Mutating a nanobody against an Alba-like protein

The surface this nanobody covers is a stretch of helix and an adjoining strand on a DNA/RNA-binding Alba-like domain-containing protein from Nitrososphaerota. The nanobody meets it mainly through CDR2.

Target: MSYAMSALIQLTHSGEIIIKARGLSISRAVDVAEIVTKRLGNGAYDIKDIKIDTEKLGTGDEIRSVSTIDIVVAKK

Starting binder: QVQLVESGGALVQPGGSLRLSCAASGFSLRTGNSRWYRQAPGKEREWVAGMIGEIEIISYEDSVKGRFTISRDDARNTVYLQMNSLKPEDTAVYYCNVRDGGEYWGQGTQVTVSS

Computed backbone of the complex, before any changes:
Amino acid sequence: MSYAMSALIQLTHSGEIIIKARGLSISRAVDVAEIVTKRLGNGAYDIKDIKIDTEKLGTGDEIRSVSTIDIVVAKK
Amino acid sequence: QVQLVESGGALVQPGGSLRLSCAASGFSLRTGNSRWYRQAPGKEREWVAGMIGEIEIISYEDSVKGRFTISRDDARNTVYLQMNSLKPEDTAVYYCNVRDGGEYWGQGTQVTVSS
């Protein structure tokens, strides 16, 4: 089952979901949000908010930054 | 060989906070559908919150939105439920449920919100 179908099923049940992703998974999260709102949801759902941020991972001389995204999708 | 073990249930006053933990062994939580359910005395078990997959598709039951937060620690293979602004209506046995090929339940942990 694709993430887009899982998201849609959960949206119909709860009315709202939050899609969170980090790093290389961000493009998948955006794809899921777009598929649900533009293709599968019969126009019933919108992207309500998008928040982007940075998390730091590791310690000392191995600290690296990773981008994050939170996408709120909900009933219109 | 697969186990889910919940912990963190307690007696708290209204307005208080608790964090429930659900530690998994025998399989990884990272790609599964992790959920919290609760069952109050005399009521049917009801879904509270869920998290699906590696990109984390997160959802909440209406009465807990803004108060409860589901999260996962992949290094500890544990899913959490942070419960803030607790109300007497939140009193229940809380169950961890994971679906990933099979379906698994924890034993439940009692949360009691009473003044």

Numbering is sequential along each chain, not by an antibody scheme. Mutated residues belong to the binder (in CDR2 unless noted), and the residues they touch belong to the target. The baseline is the best design so far. Structures and binding changes alike are computed, reflecting a model's judgement of each interface, and none is measured.

Mutant 1. Binder Gly53 only grazes target Tyr3. Is binding better with leucine in its place? Prediction: no, it is far worse. Leu53 finds no lasting contact, and binder Glu54 trades its backbone hydrogen bond to Tyr3 for other contacts with that residue. The loop may need a backbone shape that glycine adopts most easily.

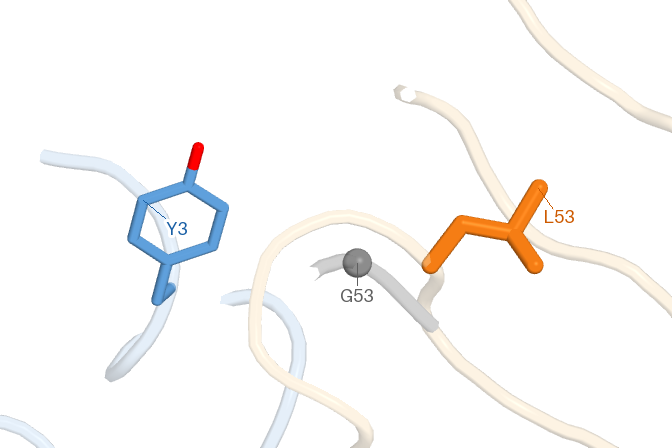
Leucine in place of Gly53 near target Tyr3, with the old residue gray, the new one orange and the target blue. Each close-up shows one of several predicted models, with close polar atoms joined by dashes; the text counts only contacts that most of the models share.

Mutant 2. Ile57 packs against target Tyr3, Ala7 and Ile17, while Ser59 touches and hydrogen-bonds to Gln10. With tryptophan in place of Ile57 and aspartate in place of Ser59, is this a poorer binder? Prediction: yes, much poorer. No reliable pose emerges. Tryptophan may be too bulky between helix and strand, or aspartate may be repelled by nearby target Glu16.

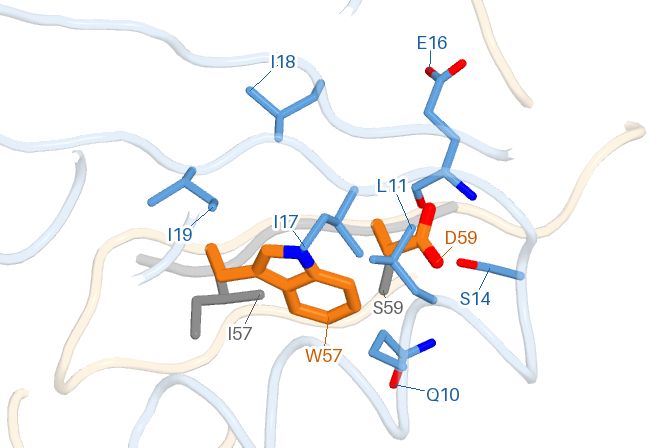
Trp57 and Asp59, overlaid on the baseline pose, with target Gln10, Ser14, Glu16 and Ile17.

Mutant 3. Ile55 rests on target Tyr3, Arg28 and Val32, and Ile58 on Lys20; their backbones hydrogen-bond to those of Lys20 and Ile18, respectively. With valine in place of Ile55 and phenylalanine in place of Ile58, which binds more tightly, mutant or baseline? Prediction: the baseline, by far. The mutant cannot be placed with confidence, and this pair alone does not show which mutation is responsible.

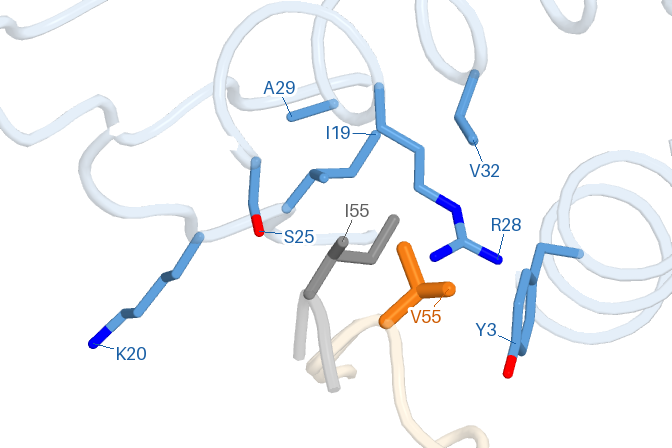
Valine in place of Ile55, with target Tyr3, Arg28, Ala29 and Val32.

Mutant 4. Now valine in place of Ile55 comes alone, shortening the side chain that rests on target Tyr3, Arg28 and Val32. Is binding stronger or weaker? Prediction: stronger. Val55 packs against Arg28 and Ala29, and the backbone bond to Lys20 is lost. The smaller side chain probably seats better against this helix, and Phe58 becomes the likely cause of the previous loss. Val55 enters the baseline.

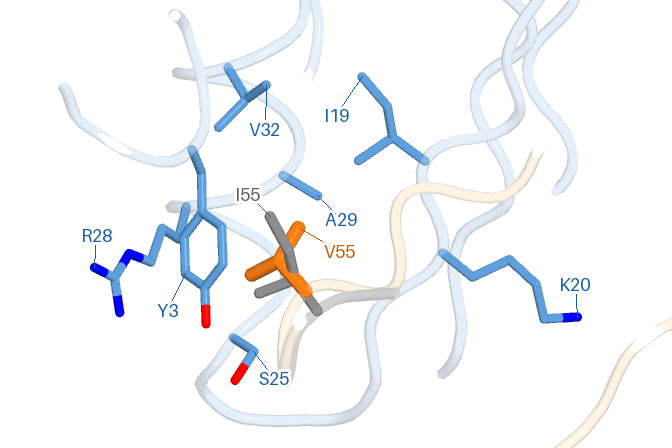
Valine in place of Ile55, with target Tyr3, Lys20, Arg28 and Ala29.

Mutant 5. Glu54 hydrogen-bonds through its backbone to target Tyr3, and Ser59 bonds to Gln10. What is the effect of tyrosine in place of Glu54 and threonine in place of Ser59? Prediction: very unfavourable. Tyr54 keeps its bond, packs on Tyr3 and adds a bond to Arg28. Thr59 touches Gln10 and Ile17 but forms no hydrogen bond to Gln10, a loss that may outweigh those gains.

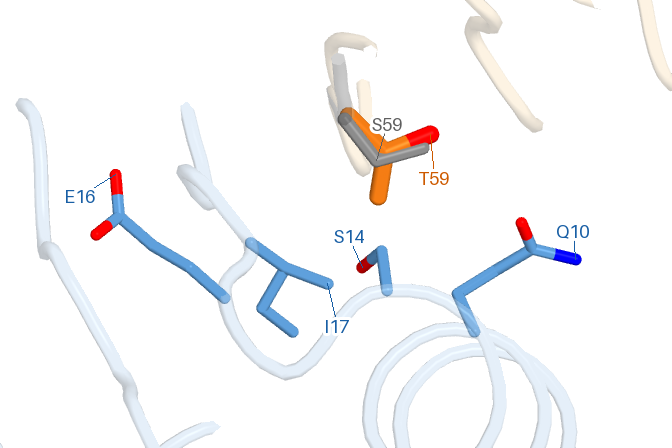
Threonine in place of Ser59, with target Gln10, Ser14, Glu16 and Ile17.

Mutant 6. Glu54 bonds to target Tyr3, while Ile58 pairs with the Ile18 backbone and leans on Lys20. How would arginine in place of Glu54 and valine in place of Ile58 change the interaction? Prediction: they would weaken it greatly. The pose becomes uncertain. Arginine may be unwelcome near target Arg28, and valine offers Lys20 less surface.

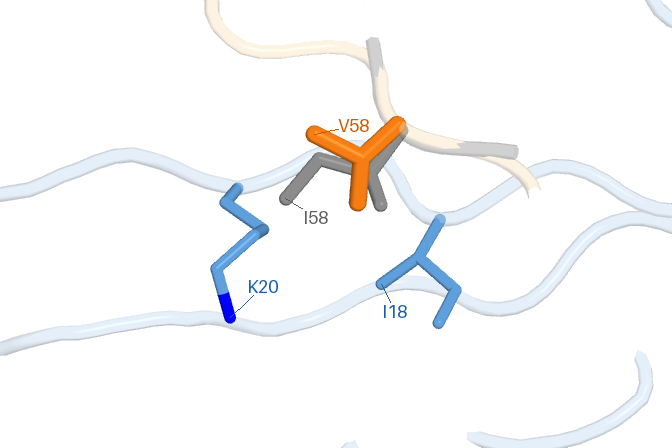
Valine in place of Ile58, with target Ile18 and Lys20.

Mutant 7. Gly53 brushes target Tyr3, Val55 sits on Arg28 and Ala29, and Ile57 meets Tyr3, Ala7 and Ile17. Is binding better with serine in place of Gly53, isoleucine in place of Val55 and leucine in place of Ile57? Prediction: no, far worse. No dependable complex forms. Restoring Ile55 undoes an earlier gain, though the other mutations may also contribute.

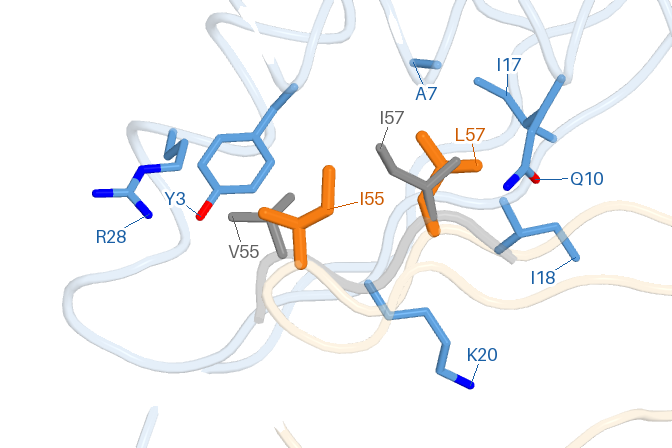
Ile55 and Leu57, with target Tyr3, Ala7, Ile17 and Arg28.

Mutant 8. Ile57 packs on target Tyr3, Ala7 and Ile17, and Ile58 lies along Ile18 and Lys20. Does leucine in place of each make a poorer binder? Prediction: yes, much poorer. Leu57 touches Ser6, Ala7, Ile17 and Ile19, and Leu58 keeps its predecessor's contacts, so contacts explain little. Isoleucine branches next to the backbone and favours an extended strand, which may matter here.

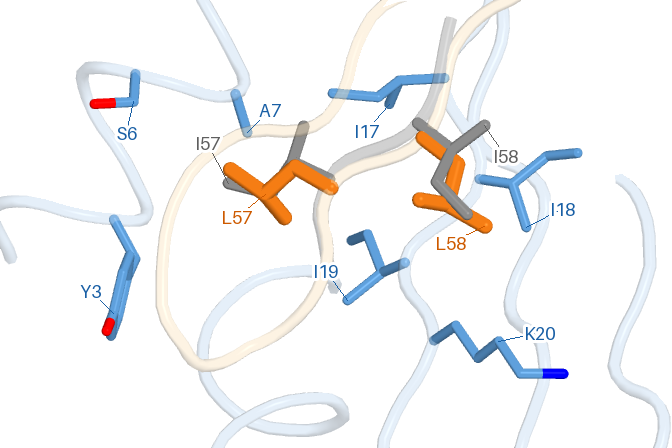
Leucines in place of Ile57 and Ile58, with target Ala7, Ile17, Ile18 and Lys20.

Mutant 9. Val55 lies against target Arg28 and Ala29. With methionine in its place, which binds more tightly, mutant or baseline? Prediction: the baseline, by a wide margin. Met55 reaches Tyr3, Ile19, Arg28 and Val32 but misses Ala29, as isoleucine did. Valine outperforms both longer side chains, suggesting that compact fit matters more than reach.

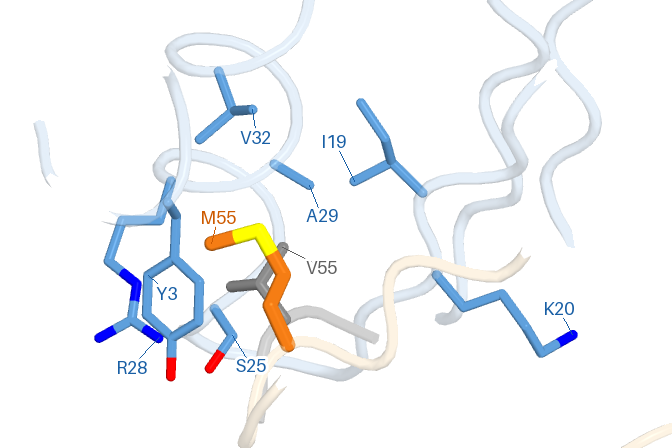
Methionine in place of Val55, with target Tyr3, Ile19, Arg28, Ala29 and Val32.

Mutant 10. Gly53 skims target Tyr3, Ile57 lies between Ala7 and Ile17, and Ile58 rests on Lys20. Is binding stronger or weaker with glutamate in place of Gly53, phenylalanine in place of Ile57 and leucine in place of Ile58? Prediction: much weaker. There is no trustworthy pose. Lost loop flexibility and crowding by the ring are both plausible causes.

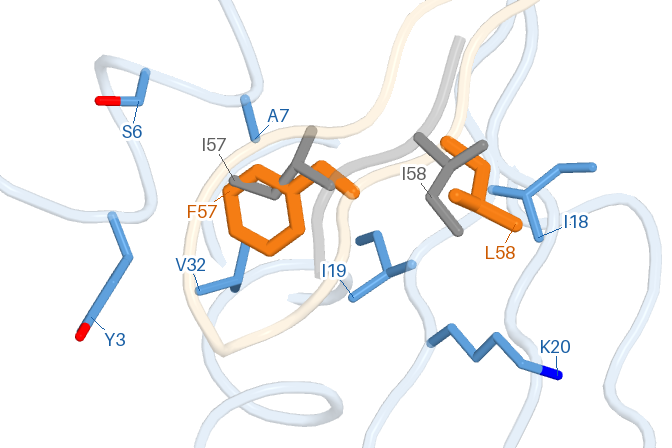
Phe57 and Leu58, with target Tyr3, Ala7, Ile18 and Lys20.

Mutant 11. Gly53 lightly touches target Tyr3, to which the Glu54 backbone bonds. What is the effect of methionine in place of Gly53 and aspartate in place of Glu54? Prediction: unfavourable. Met53 has no stable partner, and Asp54 packs on Tyr3 without the bond. Binder Val55 loses Ala29 and Glu56 loses its salt bridge to Arg22, suggesting that the loop shifts.

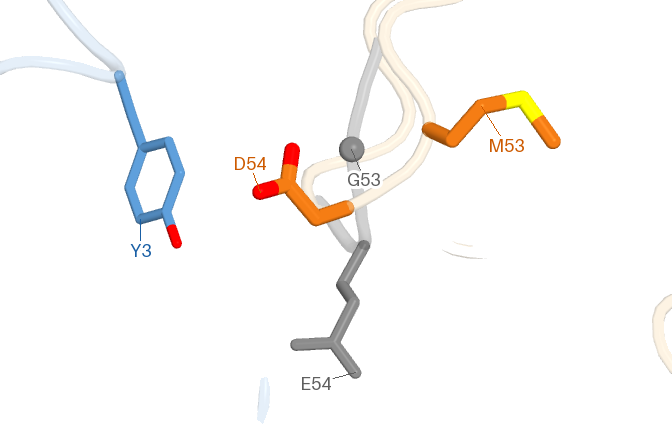
Met53 and Asp54, with target Tyr3.

Mutant 12. Gly50 makes no consistent contact, while Glu56 pairs with the target Lys20 backbone and forms a salt bridge with Arg22. How would threonine in place of Gly50 and alanine in place of Glu56 change the interaction? Prediction: they would strengthen it. Ala56 keeps the backbone bond without the salt bridge, and Thr50 grazes Gln10. Binder Ile52 and Ile57 now pack on Gln10, and Ile57 exchanges Tyr3 for Ile19. This repacking may explain the gain, though neither mutation is isolated. Both join the baseline.

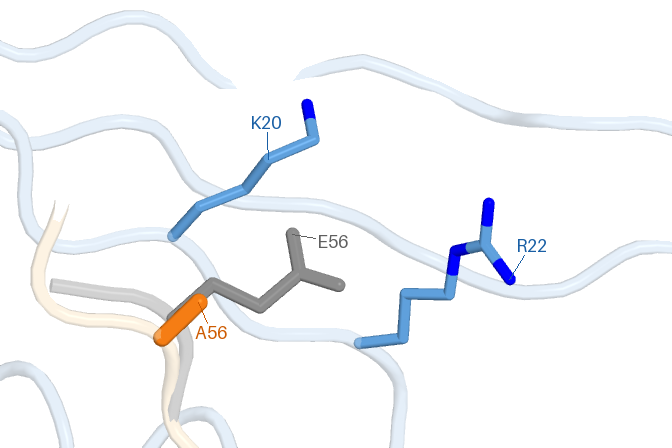
Alanine in place of Glu56, with target Lys20 and Arg22.

Mutant 13. Glu54 and Ser59 hydrogen-bond to target Tyr3 and Gln10, respectively. Is binding better with arginine in place of Glu54 and tyrosine in place of Ser59? Prediction: no, far worse. The model finds no convincing placement. Arginine again reverses the charge, and tyrosine may not fit where serine does.

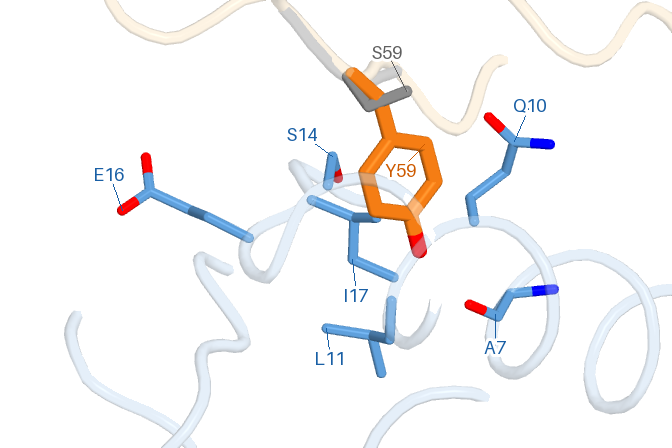
Tyr59, overlaid on the baseline pose, with target Gln10, Leu11, Ser14 and Ile17.

Mutant 14. Thr50 just reaches target Gln10, and Ile52 covers Ser6 and Gln10. With alanine in place of Thr50 and glycine in place of Ile52, is this a poorer binder? Prediction: yes, far poorer. Ala50 still grazes Gln10, but Gly52 holds no contact. Uncovering this helix face is the likelier cost.

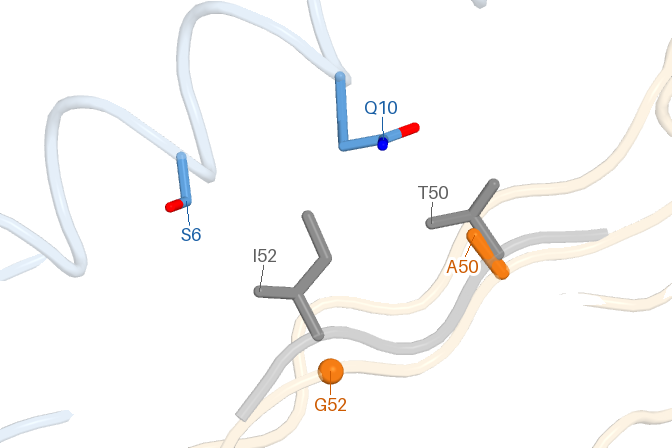
Ala50 and Gly52, with target Ser6 and Gln10.

Mutant 15. Gly53 sits at the edge of target Tyr3, and Ser59 bonds to Gln10. With alanine in place of Gly53 and aspartate in place of Ser59, which binds more tightly, mutant or baseline? Prediction: the baseline, by far. The mutant's pose is unresolved. Even a methyl group might strain the loop, but Asp59 also appears in an earlier large loss.

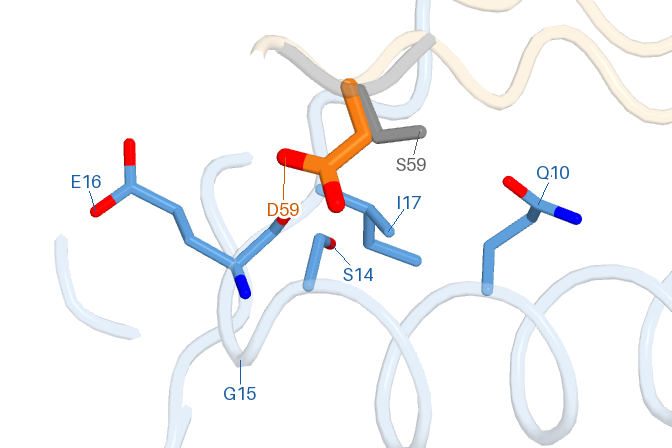
Asp59, overlaid on the baseline pose, with target Gln10, Ser14 and Glu16.

Mutant 16. Thr50 brushes target Gln10, Glu54 bonds to Tyr3, and Ile58 now packs on Ile18 and Lys20. Is binding stronger or weaker with serine in place of Thr50, lysine in place of Glu54 and phenylalanine in place of Ile58? Prediction: much weaker. No credible pose results. Phe58 is already suspect, and lysine adds positive charge near target Arg28.

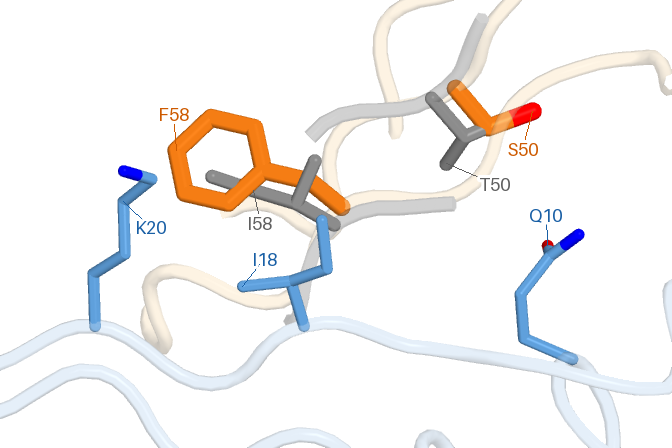
Ser50 and Phe58, with target Gln10, Ile18 and Lys20.

Mutant 17. Ser28 and Asn33, in CDR1, make no lasting contact, while Ile52 packs on target Ser6 and Gln10. What is the effect of isoleucine in place of Ser28, leucine in place of Asn33 and tyrosine in place of Ile52? Prediction: favourable. Tyr52 lies against Tyr3 and Ser6. Gln10 gains packing from binder Thr50 and hydrogen bonds from the backbones of Ile57 and Ser59. The broad ring may suit this helix face, but the CDR1 mutations, still without steady contacts, could help indirectly. All three enter the baseline.

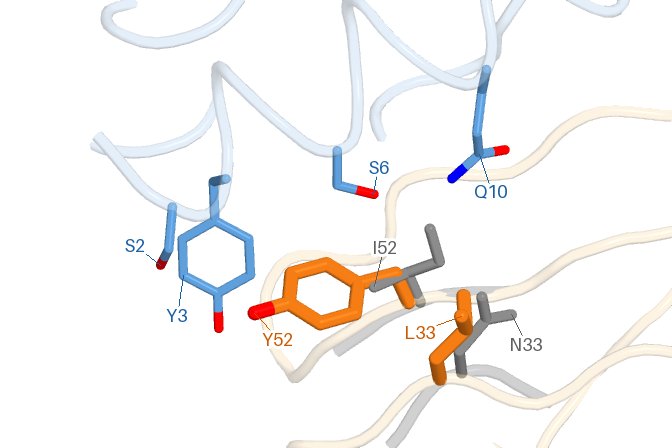
Tyr52 and Leu33, with target Ser2, Tyr3, Ser6 and Gln10.

Mutant 18. Tyr52 covers target Tyr3 and Ser6, and Ile58 runs along Ile18 and Lys20. How would arginine in place of Tyr52 and threonine in place of Ile58 change the interaction? Prediction: they would weaken it sharply. The binder has no well-defined placement. Both mutations put polar groups where a ring or hydrocarbon packs, a probable cost.

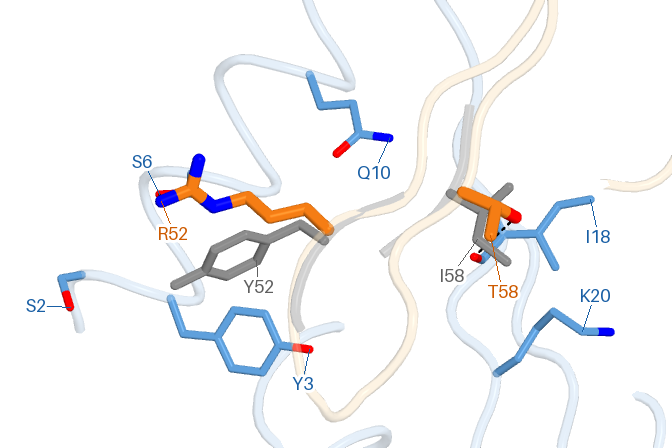
Arg52 and Thr58, with target Tyr3, Ser6, Ile18 and Lys20.

Mutant 19. Thr50 packs on target Gln10, Tyr52 on Tyr3 and Ser6, and Ile58 on Lys20. Is binding better with phenylalanine in place of Thr50 and leucine in place of both Tyr52 and Ile58? Prediction: no, worse. Phe50 and Leu58 keep the old contacts, but Leu52 misses Ser6. Binder Glu54 and Ile57 lose their backbone bonds to Tyr3 and Gln10, which new bonds from Ser59 to Ser14 and Glu16 apparently cannot offset.

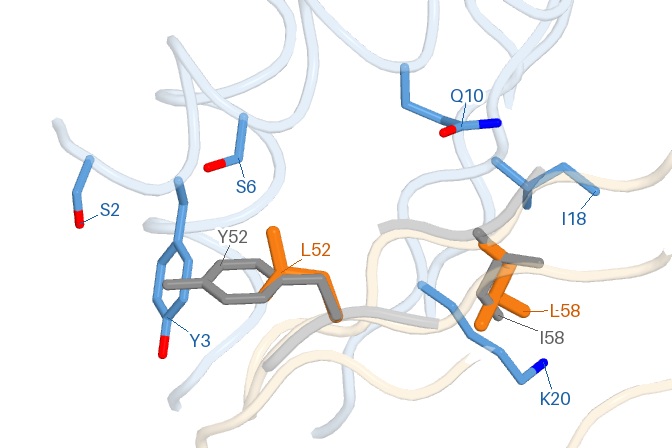
Leu52 and Leu58, with target Tyr3, Ser6, Ile18 and Lys20.

The best design is mutant 17, carrying Ile28, Leu33, Thr50, Tyr52, Val55 and Ala56. It is predicted to bind far better than the start, with a confidently modelled interface.

Final binder: QVQLVESGGALVQPGGSLRLSCAASGFILRTGLSRWYRQAPGKEREWVATMYGEVAIISYEDSVKGRFTISRDDARNTVYLQMNSLKPEDTAVYYCNVRDGGEYWGQGTQVTVSS

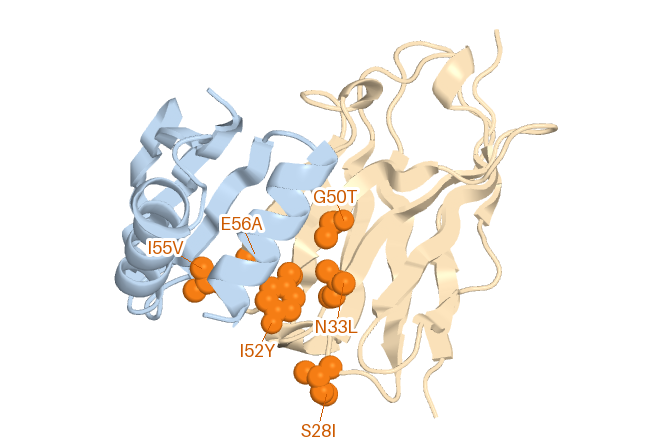
The final complex, with the target pale blue, the binder pale orange and the changed side chains as orange spheres.

The predictions favour a binder that pairs with the target's strand while covering the neighbouring helices. Binder Ala56 and Ile58 make backbone bonds to target Lys20 and Ile18, and the salt bridge to Arg22 appears dispensable. Position 55 does best with compact valine against target Arg28 and Ala29, and isoleucine at 57 fits among Ala7, Gln10, Ile17 and Ile19. Binder Tyr52 covers target Tyr3 and Ser6, the Glu54 backbone bonds to Tyr3, and small, polar Thr50 and Ser59 flank Gln10. Framework Trp47 rests on target His13 and Ser14.

The predictions argue against replacing binder Gly53 or lengthening Val55. They also disfavour positive charge at 54, stripping the side chain from 52, and replacing Ile57, Ile58 or Ser59, although those mutations appear only in combinations, so their individual costs remain uncertain.